# Stepwise mutation of a minibinder against Salinarchaeum chemotaxis protein CheW

Target, CheW: MGDPGGAGASGIDVLPLHVGEGTYAVKLDRVATVLRTGVLDDVEHGTVIDLAEHTIEIAAAATLLGERSTEESAVVVFHGKGTNGHVPGWLVTDVGDPTAIEEVKPTVGSIRHVRGKVLLDDESVVLVDPIRIHRQ

Starting binder: MRRITIDPDSPLAKAFLDAFFNGHVSYAEIYLNPEDGGIERVTFKTRDPEYQELFERIAEELRRRRQ

Modelled complex:
């Protein structure tokens, strides 16, 4: 079988999220888009943004992940539904570049909302399930 | 509770945003003006060859309309 970029290829794309001094990852396919500049001046944890016919419920990722709050530079909009049935949006310190990773290493035990660990630029970071964290 | 309403400044801007919310488009960063609902800039971070050229043209047109 010729294998030109198909069968046997592995890895997932993740989006690094900088939240306070911490770094986390989410699967890129969970991200609808990232909103920057202008939008953030009036946005805080608990803000609701009506963008056309889409209602986005904003949470500060630092609050959700137990990190120290810092100046946020982006809203990460996720596919799925948040606590109020609206589109989930996370205020984060920054986002990194989408990165292909080879594998997700499982964590020991049943750690809620953590999908495992991934290696980003020689740093082991936690891959999280943003919808389950947002809804908690 | 703070509530912010942003109305896209054109049907084209609305359709462009809808494509992302509906999952039809690869990842992008969208610079949105909250005062007028205009899309000021789009930075594509990953390539989606099925729709890349079309969405880049739409993003360019949206930017042109604001100049």
């Amino acid at each position: 079988m010729g294998d030109p970029g198909g069968a046997g290829a592995s890895g997932i794309d993740v989006l690094p999220l900088h939240v306070g001094e911490g770094t986390y990852a989410v699967k890129l396919d969970r991200v609808a888009t990232v909103l920057r500049t202008g939008v953030l001046d009036d946005v805080e944890h608990g803000t609701v943004i009506d963008l056309a016919e889409h209602t986005i419920e904003i949470a500060a990722a630092a609050t959700l992940l137990g990190e120290r709050s810092t100046e946020e530079s982006a809203v990460v909009v996720f596919h799925g539904k948040g606590t109020n049935g609206h589109v989930p949006g996370w205020l984060v310190t920054d986002v990194g570049d989408p990165t292909a990773i080879e594998e997700v290493k499982p964590t020991v035990g049943s750690i809620r909302h953590v999908r495992g660990k991934v290696l980003l630029d020689d740093e082991s970071v936690v891959l999280v399930d943003p919808i389950r964290i947002h809804r908690q | 509770m703070r509530r912010i309403t942003i109305d896209p400044d054109s049907p084209l801007a609305k359709a462009f945003l809808d494509a992302f919310f509906n999952g039809h488009v690869s990842y992008a960063e969208i610079y949105l003006n909250p005062e007028d609902g205009g899309i000021e800039r789009v930075t594509f971070k990953t390539r989606d060859p099925e729709y890349q050229e079309l969405f880049e043209r739409i993003a360019e047109e949206l930017r042109r309309r604001r100049q």

All structures and binding outcomes below were predicted by computer, not measured.

## Step 1

Together, A28->S, Y31->E and E35->K were predicted to be harmful. On the binder's second strand, S28 added hydrogen bonds to target T33 and the backbone of A32. Further along, Y31 had packed against target R36 and T37, whereas E31 only grazed R36, a loss that may have outweighed the new bonds. Loop position 35 had no lasting target contact with either residue. The starting binder remained the parent sequence.

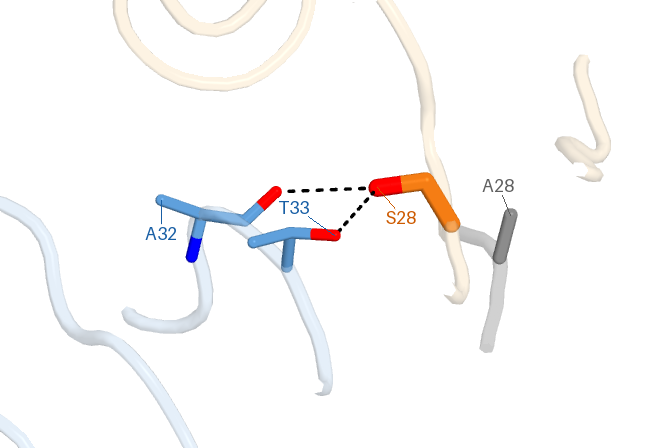
A28->S beside target A32 and T33, with the old side chain gray, the new one orange and target residues blue. These views use one predicted model apiece and draw its polar contacts as dashes; a bond that most other predictions lack is treated as absent in the text.

## Step 2

The combination of P11->G, A28->S and I39->P was also predicted to be harmful and was discarded. S28 again bonded to target T33, but binder F20 lost its packing on that residue. Positions 11 (first helix) and 39 (loop) had no stable target contacts before or after, so any cost there was presumably indirect, perhaps through altered backbone flexibility.

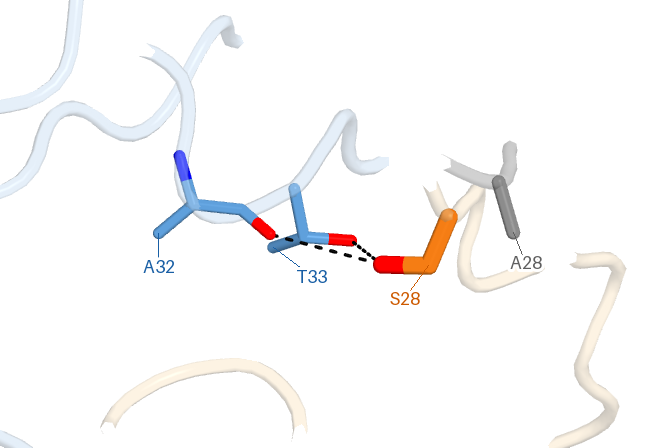
A28->S with target A32 and T33.

## Step 3

F21->D with I30->L was predicted to be very harmful, and no reliable complex emerged. In the parent sequence, F21 on the first helix lay against target L51, H54, I56, V77 and V87, while I30 on the second strand packed on target T33. Placing a charge in that largely hydrophobic patch was a plausible cause, although the mutations were not separated.

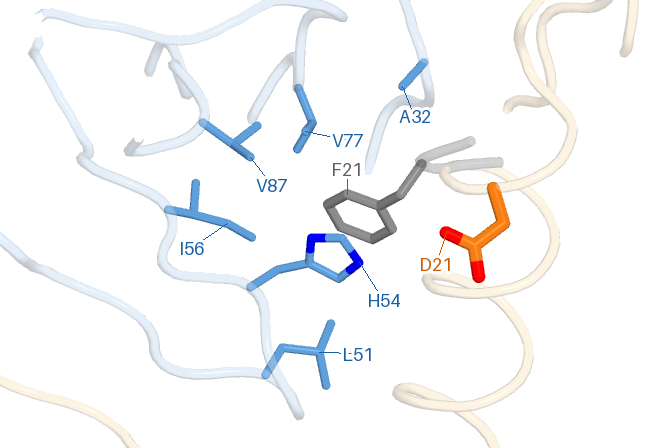
F21->D with target A32, L51, H54, I56, V77 and V87.

## Step 4

M1->P, F20->I and A28->S were jointly predicted to be helpful. On the first helix, I20 packed against target A32 and T33, where phenylalanine had reached only T33. S28 added its hydrogen bond to T33, while the N-terminal residue lost contact with target V48. A compact branched side chain and a small hydroxyl may have suited this strand edge, though neither could be credited alone. This design became the parent sequence.

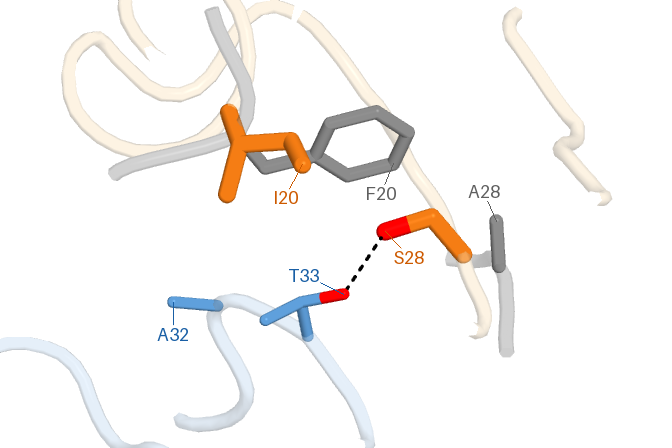
A28->S and F20->I with target A32 and T33.

## Step 5

Introducing I20->L, L32->E and P34->E was predicted to be very harmful, leaving no dependable binding geometry. Binder I20 had packed on target A32 and T33, L32 had anchored the second strand through backbone hydrogen bonds to target R36 and T37, and loop residue P34 had brushed target G38. The new acidic side chains may have unsettled the strand's end, but no contacts were available to confirm this.

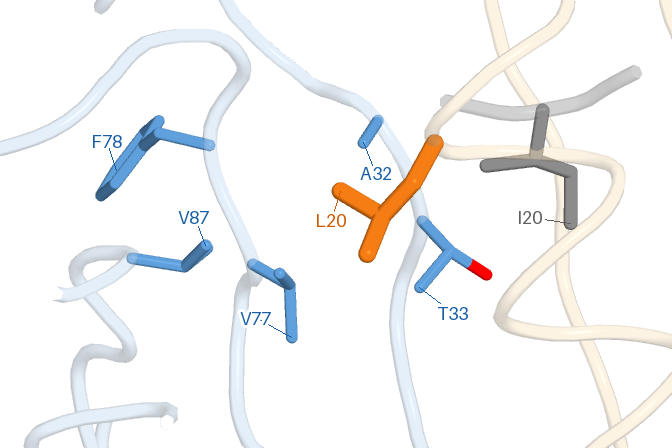
I20->L with target A32, T33, V77, F78 and V87.

## Step 6

A very harmful effect was predicted for R2->K, L17->Q and I30->T, although the contacts were largely preserved. Near the N-terminus, K2 kept its backbone pairing with target V48 and added packing on D42. Helix residue Q17 still met target L51, and T30 exchanged packing on target T33 for a hydrogen bond. The likeliest cost was placing polar groups against target L51 and L35.

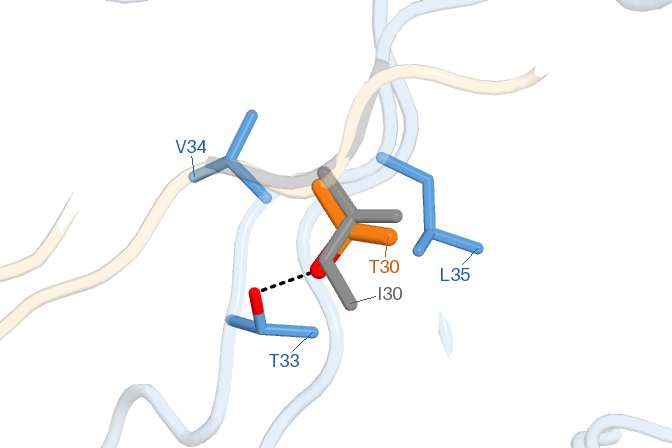
I30->T with target T33, V34 and L35.

## Step 7

The pair F21->L and Y27->W was predicted to be very harmful. Binder F21 had spanned target A32, L51, H54, V77 and V87, but leucine retained only H54. On the second strand, W27 kept the tyrosine's contacts with target L15, L28, V34 and P98. The pattern suggested that leucine was too small for the patch, without clearing the tryptophan.

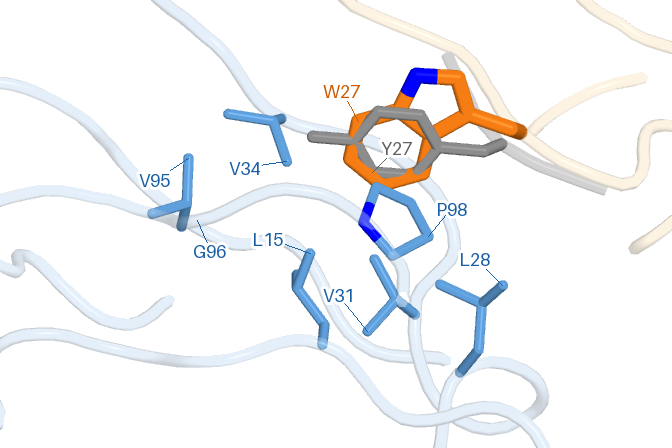
Y27->W with target L15, L28, V34 and P98.

## Step 8

Combining the reversion I20->F with Y31->E was predicted to be very harmful. F20 lost target A32, and E31 made only marginal contact with target R36. Although glutamate could in principle pair with arginine, no salt bridge formed. Poorer packing at both positions probably contributed.

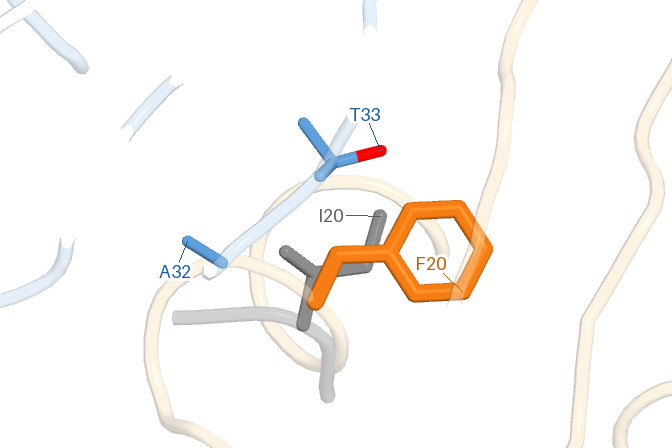
I20->F with target A32 and T33.

## Step 9

I20->W and E29->A proved very harmful in the prediction. W20 reached target V77 as well as A32 and T33, but the binder shifted and its F21 lost target L51 and V77, suggesting that the bulky indole crowded its neighbour. On the second strand, alanine also removed the salt bridge and packing that E29 had made with target R36.

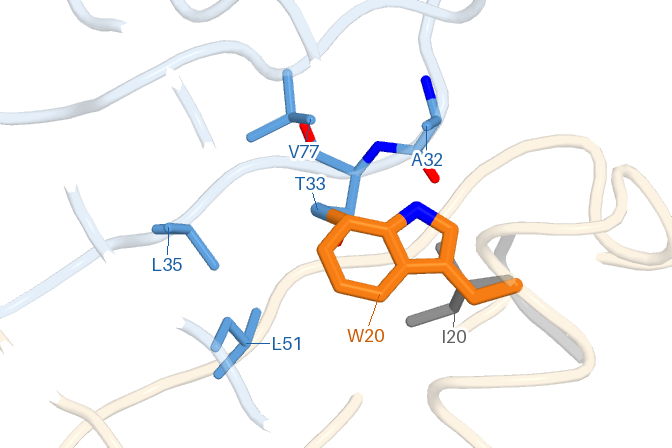
I20->W with target A32, T33, L35, L51 and V77.

## Step 10

Paired with Y31->H, F21->L was again predicted to be very harmful. H31 still packed on target R36, whereas L21 once more kept only target H54. The recurring loss pointed to a need for the broad phenyl ring at binder position 21.

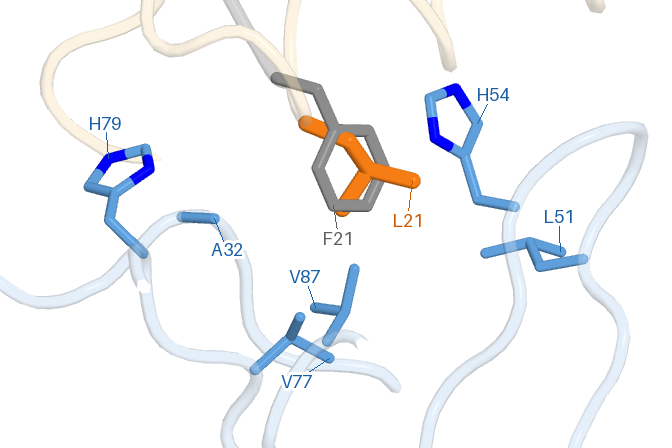
F21->L with target A32, L51, H54, V77 and V87.

## Step 11

The mutations I6->K and I30->Y were predicted to be very harmful together. On the first strand, K6 traded packing on target I49 and L51 for V39. Y30 kept target L35 but lost T33, and binder F21 lost target L51. Backbone pairing survived at both mutated positions, implying that it could not compensate for disrupted hydrophobic packing.

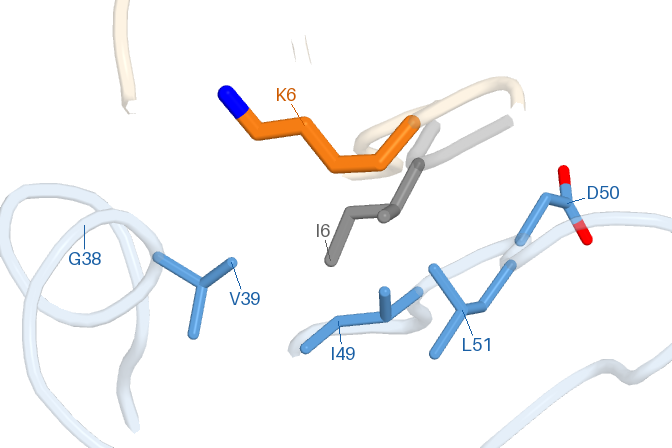
I6->K with target G38, V39, I49, D50 and L51.

## Step 12

Y31->D with P34->L was predicted to be harmful. D31 kept contact with target R36 and added a hydrogen bond to T37, while L34 packed on target V39 instead of skimming G38. These gains did not explain the outcome, although binder I6 did lose target I49.

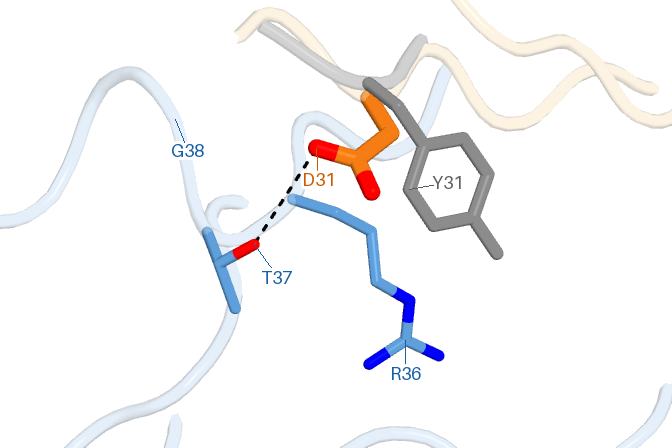
Y31->D with target R36, T37 and G38.

## Step 13

The prediction for L17->I and K45->I was a helpful one. Helix residue I17 kept the leucine's contact with target L51 and added A52, possibly because its branching fitted that surface more closely. Position 45, on the third strand, had no persistent target contact before or after, and its share of the gain was unknown. Both mutations entered the parent sequence.

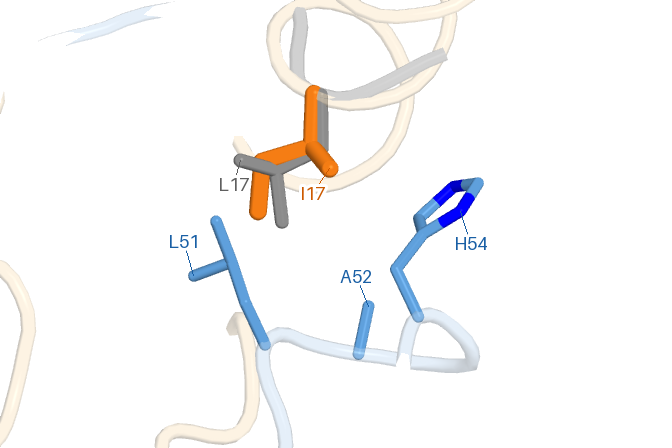
L17->I with target L51, A52 and H54.

## Step 14

R2->L and F21->Q were together predicted to be very harmful. L2 kept its backbone pairing with target V48 but could not form the salt bridge that arginine now made with D42. Q21, like leucine before it, retained only target H54, and binder I17 lost target A52. A flexible polar side chain was probably a poor substitute for the ring.

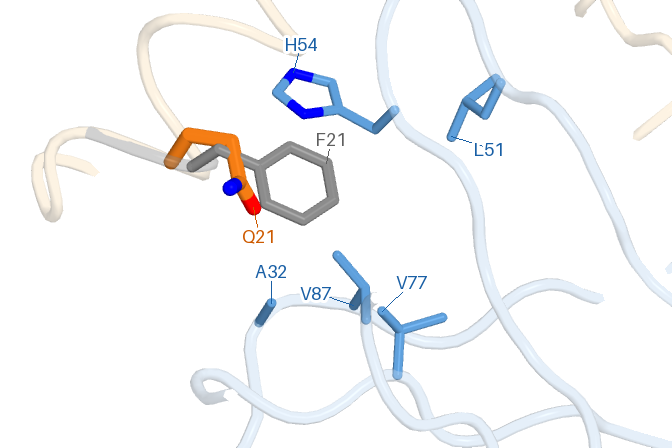
F21->Q with target A32, L51, H54, V77 and V87.

## Step 15

When I30->T accompanied Y31->E, the pair was predicted to be very harmful. T30 again hydrogen bonded to target T33, while E31 scarcely reached target R36. Binder I6 and I17 also lost target I49 and A52, respectively. The added hydrogen bond apparently did not repay the loss of nonpolar surface.

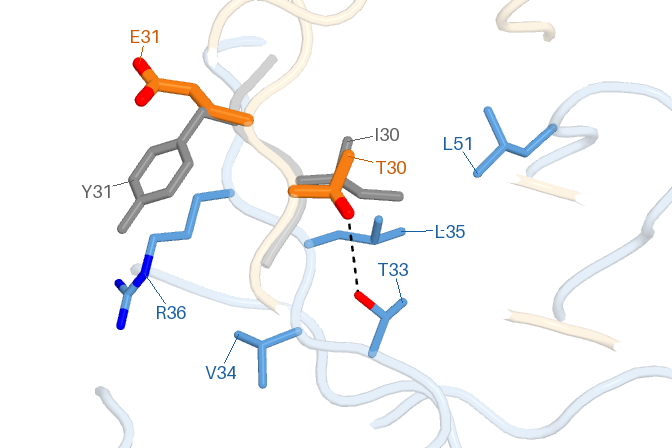
I30->T and Y31->E with target T33, V34, L35 and R36.

## Step 16

F16->M with N33->S was predicted to be helpful. Helix position 16 made no sustained target contact with either side chain. Loop residue S33 lightly touched target G38 and V39, where asparagine had grazed only V39. So small a contact change did not account for the gain. Both mutations were carried into the parent sequence.

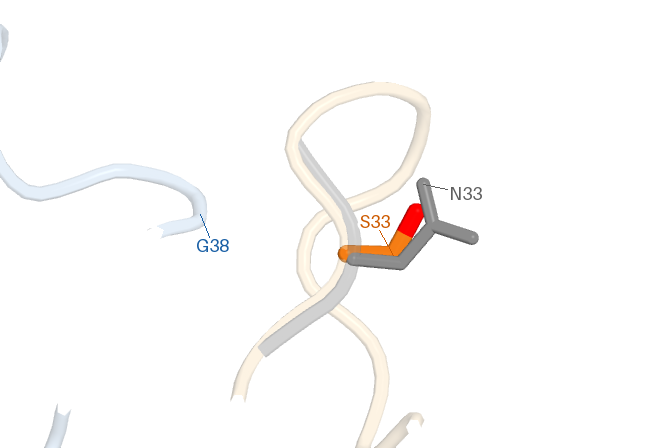
N33->S with target G38.

## Step 17

Alongside I45->R, F21->L was once more predicted to be very harmful. Binder position 45 only brushed target P98 with either residue. L21 lost target L51, V77 and V87, and neighbouring I20 lost target A32, again consistent with an underfilled hydrophobic patch.

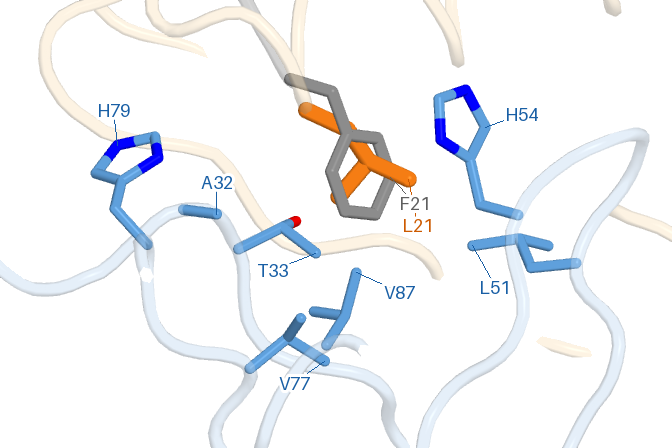
F21->L with target L51, H54, V77 and V87.

## Step 18

The double mutation R2->P and I4->P was predicted to be harmful. Position 2 lost its salt bridge with target D42, position 4 lost its packing on target V39, D42 and T47, and their backbone bonds to target V48 and D50 disappeared. Binder R3 also lost its salt bridge with target D50. Proline lacks an amide hydrogen, which probably helped to unpair the start of the first strand.

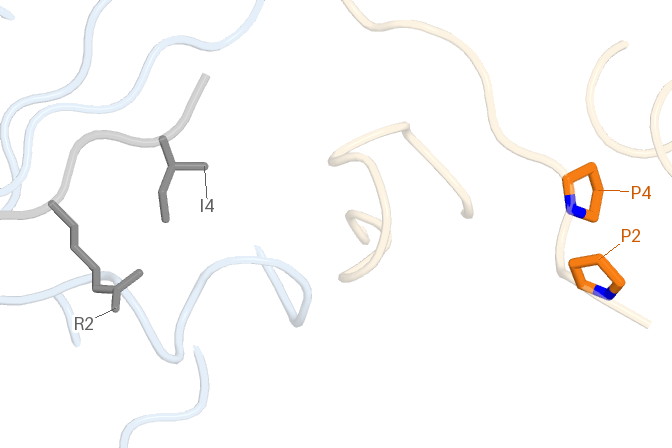
I4->P and R2->P, with the old binder overlaid on the new pose and no target residue near enough to show.

## Final design

The best design came from step 16 and was predicted to bind far better than the starting binder. It carried M1->P, F16->M, L17->I, F20->I, A28->S, N33->S and K45->I.

Final binder: PRRITIDPDSPLAKAMIDAIFNGHVSYSEIYLSPEDGGIERVTFITRDPEYQELFERIAEELRRRRQ

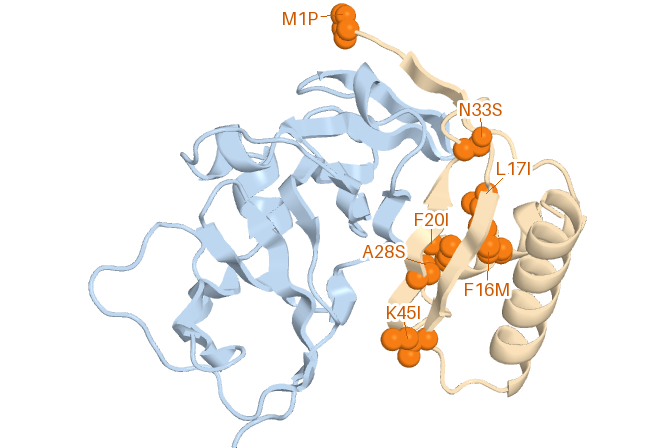
The final complex, with the target pale blue, the binder pale orange and side chains differing from the start as orange spheres.

## What the predictions favored

The predictions favored a binder that paired with two target strand edges and covered the neighbouring hydrophobic surface with a helix. Binder positions 2, 4 and 6 made backbone bonds to target V48, D50 and A52, and positions 28, 30 and 32 to target T33, V34 and R36 through G38. Because mutations were always combined, individual preferences remained inferences.

The clearest preference was for phenylalanine at binder position 21, against target L51, H54, V77 and V87. Isoleucine suited positions 4, 6, 17, 20 and 30. Y27 covered target L15, L28, V34 and P98, and Y31 lay against target R36. Serine at 28 supplied a hydrogen bond to target T33, though it did not ensure improvement. Binder R2, R3, K14 and E29 complemented the charges of target D42, D50, E53 and R36, respectively.

The predictions disfavored designs with smaller or polar residues at binder position 21, bulky rings at 20, polar replacements at 6, 17 or 30, acidic residues at 31 or 32, or prolines at 2 and 4. New hydrogen bonds generally did not rescue a design that had given up hydrophobic packing.